Target, pyridoxal phosphate homeostasis protein from Bacteroidota: MAIKDKLAELKASLPAGVRLVAVSKTYPAEVVREAYDAGQRLFGENRPQEMDAKRQQLPADIEWHMIGHLQTNKVKLIAPYVSMIHSVDSAKLLGVINEQALKNNRVIDVLFEVHVAREESKHGWNEGELIAYLRGGEYRQMQGVRFRGLMGVATFTDDGSVVRDEFMRLNGLFSRLRHDFFGRDFDTLSMGMSGDYLQAIACGGNMVRIGSLIFGARNYV

Starting nanobody, numbered sequentially along its chain: QVQLQESGGGLVQAGGSLRLSCAASGSIGRIDIMGWYRQAPGKLRELVAAIDFFSLTDYADSVKGRFTISRDNAKNTVYLQMNSLKAEDTAVYYCNARYEGLYDDEDYWGQGTQVTVSS

Predicted starting complex, target first:
């Protein structure tokens, strides 16, 4: 099954208004080019060095999304071109993104990564921590970023009620922050991956991050 | 963690058939892709067949028309029906399950099952 056919099947499963980020991590630029030739423009990467290497080999109208952990010293590598950073999980990182965006005469779209899963993680704001930061007001001074919404990852489990509760909690926070701190530009709820994107959409997600259902199995291991 | 248990390998004459099974168990979310790889001595482990969440299939060119991958969602089980077997199909066959996490990709492997095709 060709990548174009896998993309077509996947896109047929997505309601209007749900955007697809094709997760291209671990795939070479030639494989990414197949999805591009099939019309895909949003691609997600976990590692800024890998994103930058692929960007240099691929058409300039790709919208690159940084979806994995972003170290502050790596922001400069992607700041000149990145379309959206999903993985903003600290005030320090946000400040570095803002600074690098201004140096590049850009405004970079960002999502706050919020931790909702049961697994312990070093990544993601907890809800109370994020709200406390926003009440402090420092973010209002930042002219290099545009706050577009939230990103989250559900627990890896076959228990659908756990996943639904976590996605609903993230949606609840999204709605609250849009109302209390932001406005209509806060319009992106990035949740749902290959294993749970239909449930994420049912819970109000409007941006999904899918890799293996597009790019398939590897030919050799 | 996910555990994969293969069964169905063995010795078969050329032209014969075998059916491999792979059952997934443990704490699992929805499996993105399950499939079969094979490895002959001195060679890389190569894809034989894969099936995704939508039941879309991929086959190696060398097995197209002879092998069929299928799934039983109620049993979390994937099958490989191998028909018209040839000597070059002799290998250890490994079940693979792939999960795509935000931070960690996970590949799970079975222990392997030997398929030997004699002429």
């Amino acid at each position: 099954m060709a990548i174009k056919d896998k993309l077509a099947e996947l896109k047929a499963s997505l309601p209007a208004g749900v955007r697809l980020v094709a997760v291209s991590k671990t795939y070479p630029a030639e494989v990414v080019r197949e999805a591009y030739d099939a019309g895909q423009r949003l691609f997600g990467e976990n590692r800024p060095q890998e994103m930058d290497a692929k960007r240099q080999q691929l058409p300039a109208d790709i919208e690159w999304h940084m979806i994995g952990h972003l170290q502050t010293n790596k922001v400069k590598l992607i700041a000149p071109y990145v379309s959206m950073i999903h993985s903003v999980d600290s005030a320090k990182l946000l400040g570095v993104i803002n600074e690098q965006a201004l140096k590049n005469n850009r405004v970079i779209d960002v999502l706050f990564e919020v931790h909702v899963a049961r697994e312990e993680s070093k990544h993601g704001w907890n809800e109370g921590e994020l709200i406390a930061y926003l009440r402090g007001g420092e973010y209002r001074q930042m002219q290099g970023v545009r706050f577009r919404g939230l990103m989250g990852v559900a627990t890896f489990t076959d228990d659908g009620s756990v996943v639904r509760d976590e996605f609903m909690r993230l949606n609840g926070l999204f709605s609250r922050l849009r109302h209390d701190f932001f406005g209509r530009d806060f319009d992106t709820l990035s949740m749902g991956m290959s294993g749970d994107y239909l449930q994420a959409i049912a819970c109000g997600g409007n941006m999904v991050r899918i890799g293996s259902l597009i790019f398939g199995a590897r030919n050799y291991v | 963690q996910v555990q994969l248990q293969e069964s169905g390998g063995g010795l078969v004459q050329a032209g014969g058939s075998l059916r491999l099974s792979c059952a997934a168990s443990g704490s699992i979310g929805r499996i993105d892709i399950m499939g079969w790889y094979r490895q002959a001595p001195g060679k890389l482990r190569e894809l034989v067949a894969a099936i995704d969440f939508f039941s879309l299939t991929d086959y190696a060119d060398s097995v197209k028309g002879r092998f069929t991958i299928s799934r039983d969602n109620a049993k979390n089980t994937v099958y490989l029906q191998m028909n018209s077997l040839k000597a070059e199909d002799t290998a250890v066959y490994y079940c693979n399950a792939r999960y795509e996490g935000l931070y960690d990709d996970e590949d799970y492997w079975g222990q392997g099952t030997q398929v030997t095709v004699s002429s």

Every structure and effect reported here was predicted by computation, not measured.

## Variant 1: Arg98Lys

In the binder's CDR3, Arg98 hydrogen-bonded to target Tyr27 and lay against the like-charged Arg218. Introduced into this binder, Arg98Lys was a predicted setback for binding and was dropped. No reliable complex emerged. Lysine may have kept the repulsion while losing arginine's hydrogen bond.

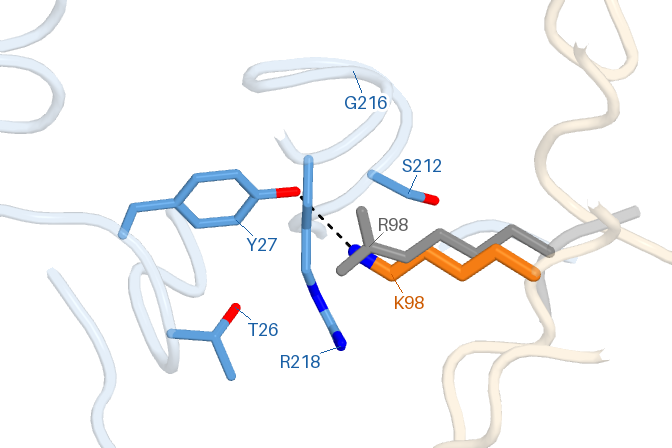
Arg98Lys near target Tyr27 and Arg218, with the old side chain gray, the new one orange and target residues blue. Each close-up shows one of several predicted models, with close polar atoms joined by dashes; the text counts only contacts that most of the models share.

## Variant 2: Arg98Gln

Arg98Gln put an uncharged side chain at the same site beside target Arg218. Taken alone, this variant was predicted to bind more tightly than the start, and it became the working design. Gln98 touched target Ala217, Arg218 and Tyr220 and hydrogen-bonded to the Arg218 backbone, as did binder Tyr99 to the same residue. The contrast with lysine suggested that removing positive charge helped.

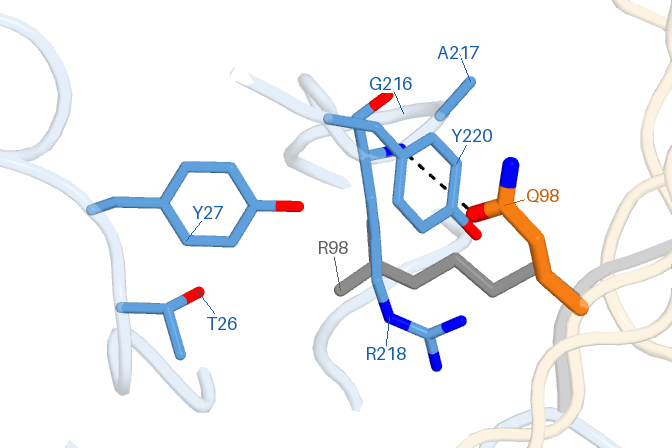
Arg98Gln beside target Ala217, Arg218 and Tyr220.

## Variant 3: Leu102Val

Leu102Val shortened a CDR3 side chain nestled against target Ile67, Met151, Val153 and Met193. The predicted change in binding was a large decrease, so leucine stayed. The binder could not be placed reliably; valine was perhaps too short for this hydrophobic pocket.

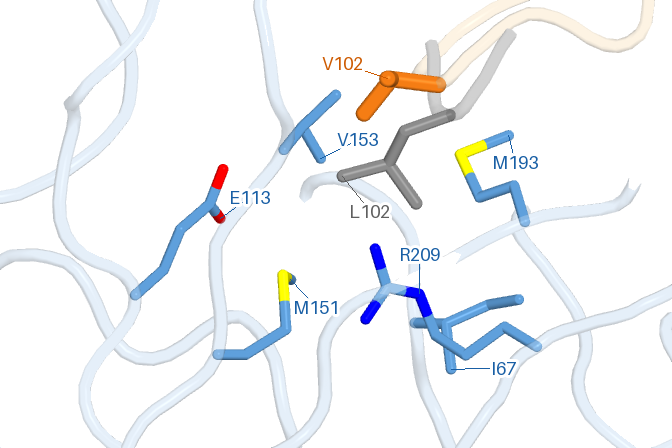
Leu102Val among target Ile67, Met151, Val153 and Met193.

## Variant 4: Arg30Tyr

Arg30 in CDR1 touched target Phe156 and Asp196 and hydrogen-bonded to the Thr157 backbone. In this binder, Arg30Tyr was a computed setback and was not kept. Tyrosine lay along target Phe156, Thr157, Asp158 and Gly195 without that hydrogen bond, and its packing apparently did not compensate.

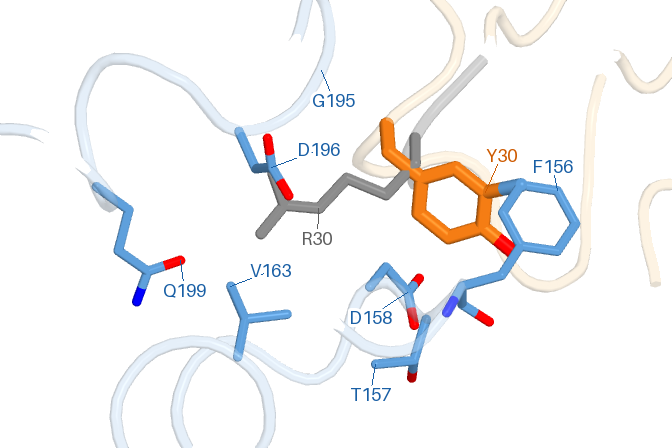
Arg30Tyr near target Phe156, Thr157 and Asp196.

## Variant 5: Arg30Phe and Gln98Tyr

Aromatic rings replaced binder Arg30 and Gln98, which bonded to the backbones of target Thr157 and Arg218, respectively. The variant was expected to bind less tightly than the working design and was set aside. Phe30 met target Ser194 and Gly195, while Tyr98 met Ser212 and Arg218. Both hydrogen bonds were gone, and either loss could have mattered.

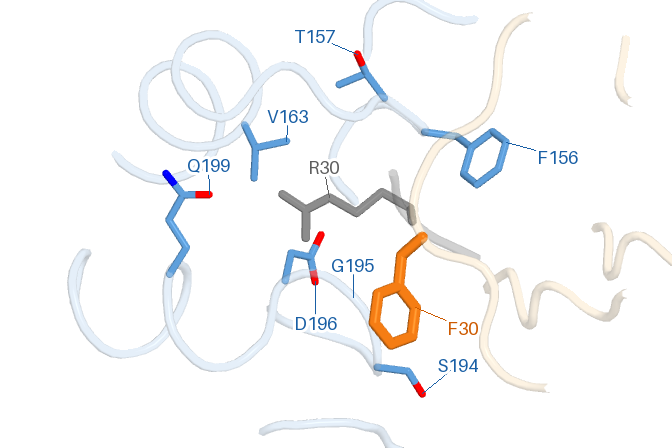
Arg30Phe near target Thr157, Ser194 and Gly195.

## Variant 6: Glu106Arg

Glu106Arg reversed the charge of a CDR3 residue whose backbone hydrogen-bonded to target Arg218. Predicted binding showed a large increase, and the substitution joined Gln98 in the working design. Arg106 formed a salt bridge with target Glu119 and rested on Phe156. Its long, positively charged side chain probably suited both the acid and the ring.

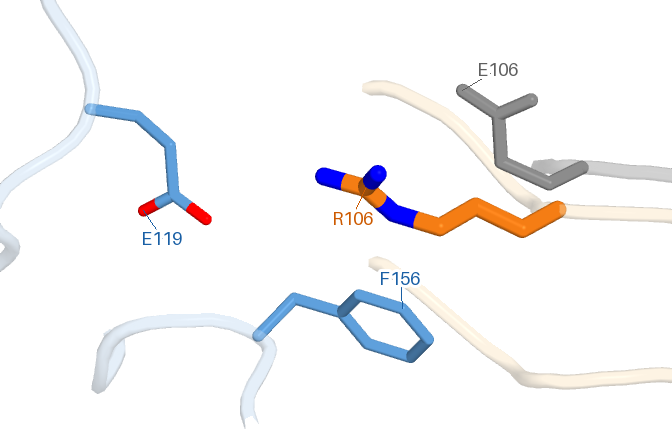
Glu106Arg with target Glu119 and Phe156.

## Variant 7: Asp58Val

Asp58 in CDR2 made a salt bridge with target Lys6 and a hydrogen bond to the Met1 backbone. Introduced here, Asp58Val was a major setback for predicted binding and was discarded. No dependable pose was found, plausibly because valine's side chain could supply neither polar interaction.

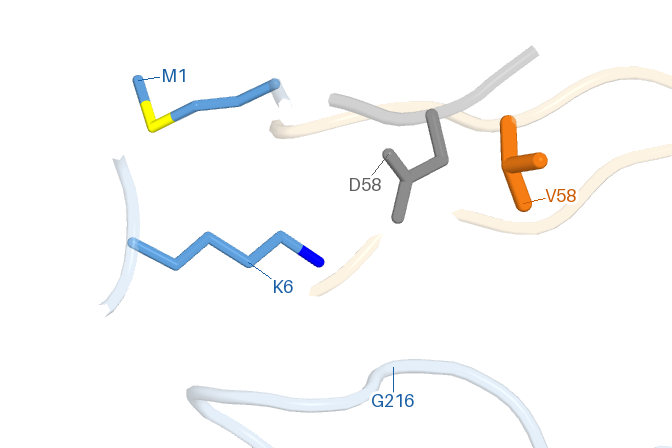
Asp58Val near target Met1 and Lys6.

## Variant 8: Ala50Ile and Asp58Lys

In CDR2, Ala50 only grazed target Ala217, while Asp58 held Met1 and Lys6. With both replaced, the variant was modelled as binding far less tightly, and neither substitution was kept. Ile50 still only brushed Ala217, and Lys58 found no stable partner. Given the valine result, losing the acid beside target Lys6 seemed the likelier cause, though it was not isolated here.

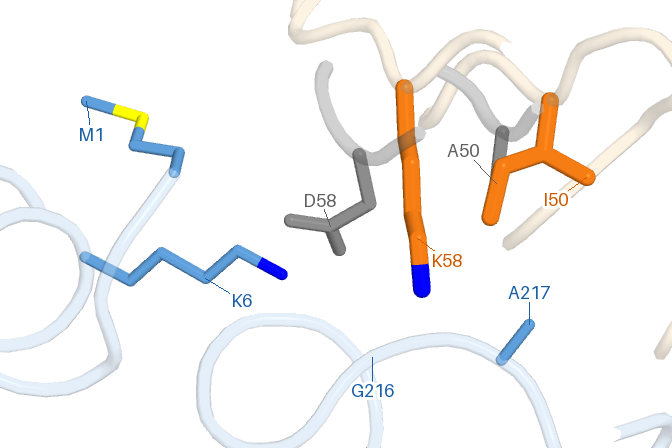
Asp58Lys and Ala50Ile with target Met1, Lys6 and Ala217.

## Variant 9: Asp32Tyr and Gly101Val

Asp32 in CDR1 touched target Ser194 and bonded to the Gly195 backbone; in CDR3, the Gly101 backbone bonded to target Lys25. The computed effect of enlarging both was a steep decrease in binding, and the pair was dropped. No trustworthy complex resulted, leaving crowding at either site as a conjecture.

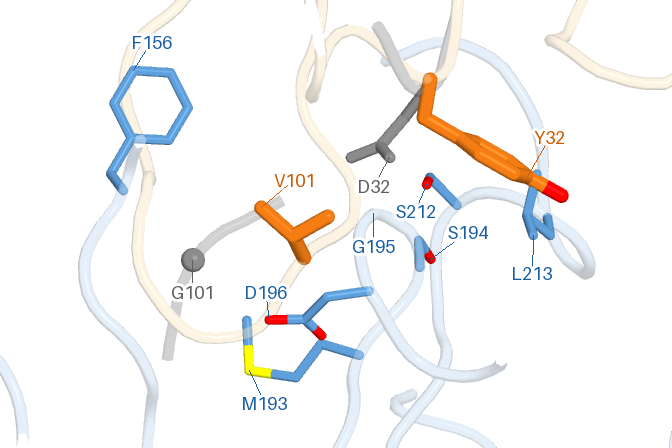
Asp32Tyr and Gly101Val laid onto the earlier design's pose, near target Phe156, Ser194 and Gly195.

## Variant 10: Asp32Glu and Gln98Leu

Binder Asp32 and Gln98 hydrogen-bonded to the target backbone at Gly195 and Arg218, respectively. Together, Asp32Glu and Gln98Leu were a large predicted setback and were rejected. Glu32 bonded to target Ser212 instead, and Leu98 merely leaned on Arg218, which also lost its bonds to binder Tyr99 and Asp107. Disruption of that network may have contributed, but the substitutions could not be judged separately.

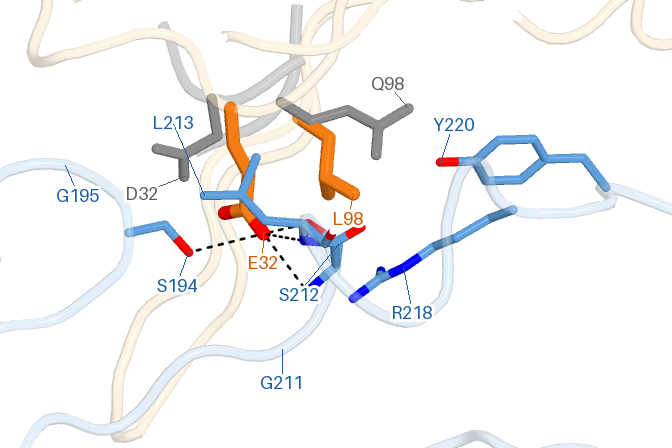
Asp32Glu and Gln98Leu near target Ser194, Ser212 and Arg218.

## Variant 11: Gly101Glu

Gly101Glu added a side chain where the CDR3 backbone bonded to target Lys25. Taken alone, it was predicted to make binding much weaker than in the working design, so glycine stayed. The backbone bond survived and Glu101 reached target Phe156, so the contacts did not explain the loss. The loop may need glycine's small size or flexibility.

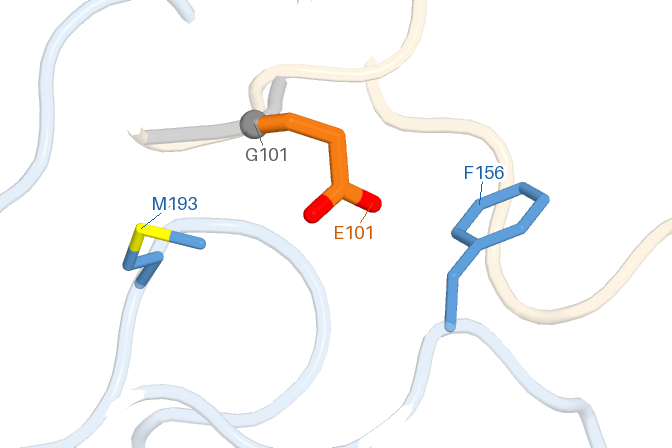
Gly101Glu near target Phe156 and Met193.

## Variant 12: Leu102Phe

Leu102Phe enlarged the binder residue seated against target Ile67, Met151 and Val153. The modelled change in binding was a decrease, and leucine was retained. The ring additionally reached target Met193 and Arg209, but binder Tyr103 lost its packing against Gly68, His69 and Glu113. Overfilling the pocket probably displaced this neighbour.

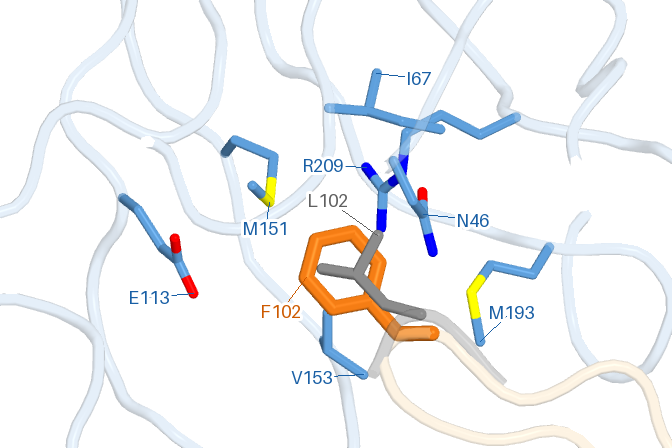
Leu102Phe among target Ile67, Met151, Met193 and Arg209.

## Variant 13: Tyr108Ser

Tyr108 in CDR3 made only glancing contact with target Phe156. Introduced into this binder, Tyr108Ser was neutral for predicted binding and was not adopted. Serine made no lasting contact, suggesting that the ring had contributed little.

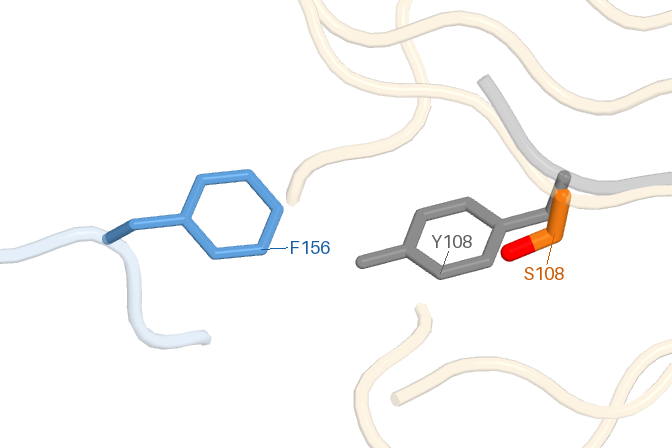
Tyr108Ser near target Phe156.

## Variant 14: Tyr103Lys and Arg106Glu

Binder Tyr103 sat against target Gly68, His69 and His123 and hydrogen-bonded to Glu113, while binder Arg106 paired with Glu119. The doubly substituted variant was expected to bind far more weakly and was abandoned. It had no reliable pose. Arg106Glu undid an earlier large gain, so the cost of Tyr103Lys itself remained unknown.

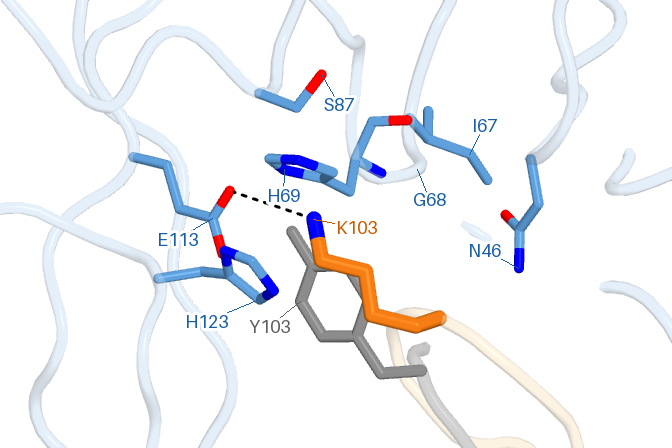
Tyr103Lys among target Gly68, His69, Glu113 and His123.

## Variant 15: Phe54Lys and Arg106Tyr

Phe54 in CDR2 lay on the target helix at Glu9, Leu10 and Ser13, and binder Arg106 engaged Glu119 and Phe156. Replacing both brought a large predicted decrease in binding, leaving the working design unchanged. Lys54 touched target Tyr197, and Tyr106 made only a backbone hydrogen bond to Arg218. Losing the Glu119 salt bridge probably mattered, though the lost helix contacts could have too.

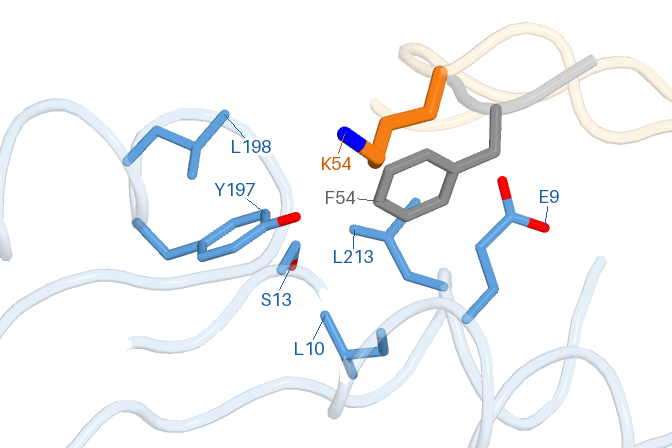
Phe54Lys near target Glu9, Leu10, Ser13 and Tyr197.

## Variant 16: Arg30Gly and Phe53Ile

In the working design, Arg30 now bonded to the backbone of target Gly195, and Phe53 in CDR2 touched target Leu198. Introduced together, Arg30Gly and Phe53Ile were computed to be neutral and were not carried forward. Gly30 skimmed target Phe156 and Gly195, while Ile53 met Leu213. Either both positions were tolerant or opposing effects cancelled.

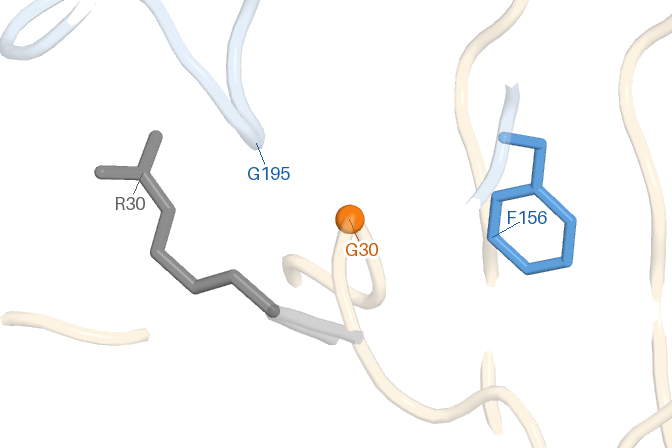
Arg30Gly near target Phe156 and Gly195, with the old binder laid onto the new pose.

## Variant 17: Asp32Pro and Phe54Leu

Binder Asp32 contacted target Ser194 and Gly195, and binder Phe54 covered Glu9, Leu10 and Ser13. With Asp32Pro and Phe54Leu, the variant was predicted to bind more tightly than the working design, and both were kept. Pro32 stayed against Ser194 without the Gly195 hydrogen bond, and Leu54 lightly touched target Leu10 and Tyr197. Binder Arg30 gained a hydrogen bond to target Gln199, Ile31 reached target Phe156, and Phe53 traded target Leu198 for Tyr197. The loops may have settled more favorably, but neither substitution could be credited alone.

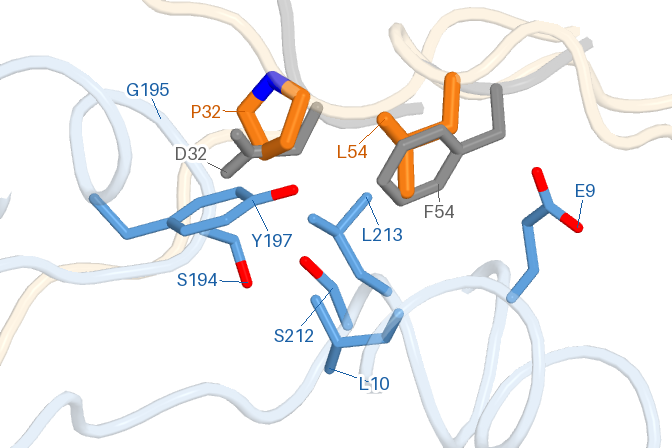
Asp32Pro and Phe54Leu near target Leu10, Ser194 and Tyr197.

## What the predictions favor

The best design carried Asp32Pro, Phe54Leu, Arg98Gln and Glu106Arg, and was predicted to bind far better than the start, with a confidently modelled interface.

Final sequence: QVQLQESGGGLVQAGGSLRLSCAASGSIGRIPIMGWYRQAPGKLRELVAAIDFLSLTDYADSVKGRFTISRDNAKNTVYLQMNSLKAEDTAVYYCNAQYEGLYDDRDYWGQGTQVTVSS

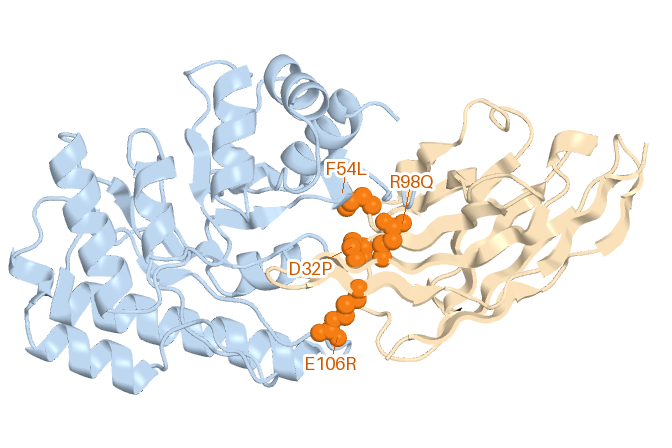
The whole final complex, with the target pale blue, the binder pale orange and side chains that differ from the start as orange spheres.

The predictions favor an interface carried largely by CDR3. They call for neutral, hydrogen-bonding glutamine at binder position 98 beside target Arg218, glycine at 101, leucine at 102 in the target's Ile67, Met151 and Val153 pocket, and arginine at 106 facing target Glu119 and Phe156. Binder Tyr103 appears well matched to target Glu113, although it was never changed alone. In CDR2, they favor aspartate at 58 opposite target Lys6. Binder Pro32 and Leu54 are supported only as a pair, while position 108 tolerates serine.

The predictions argue against positive charge at binder position 98, losing the acid at 58, adding bulk at 101, shrinking or enlarging Leu102, and giving up Arg106. Aromatic residues at 30 also appear unhelpful. Extra contacts are not enough by themselves, especially when they come at a neighbouring residue's expense.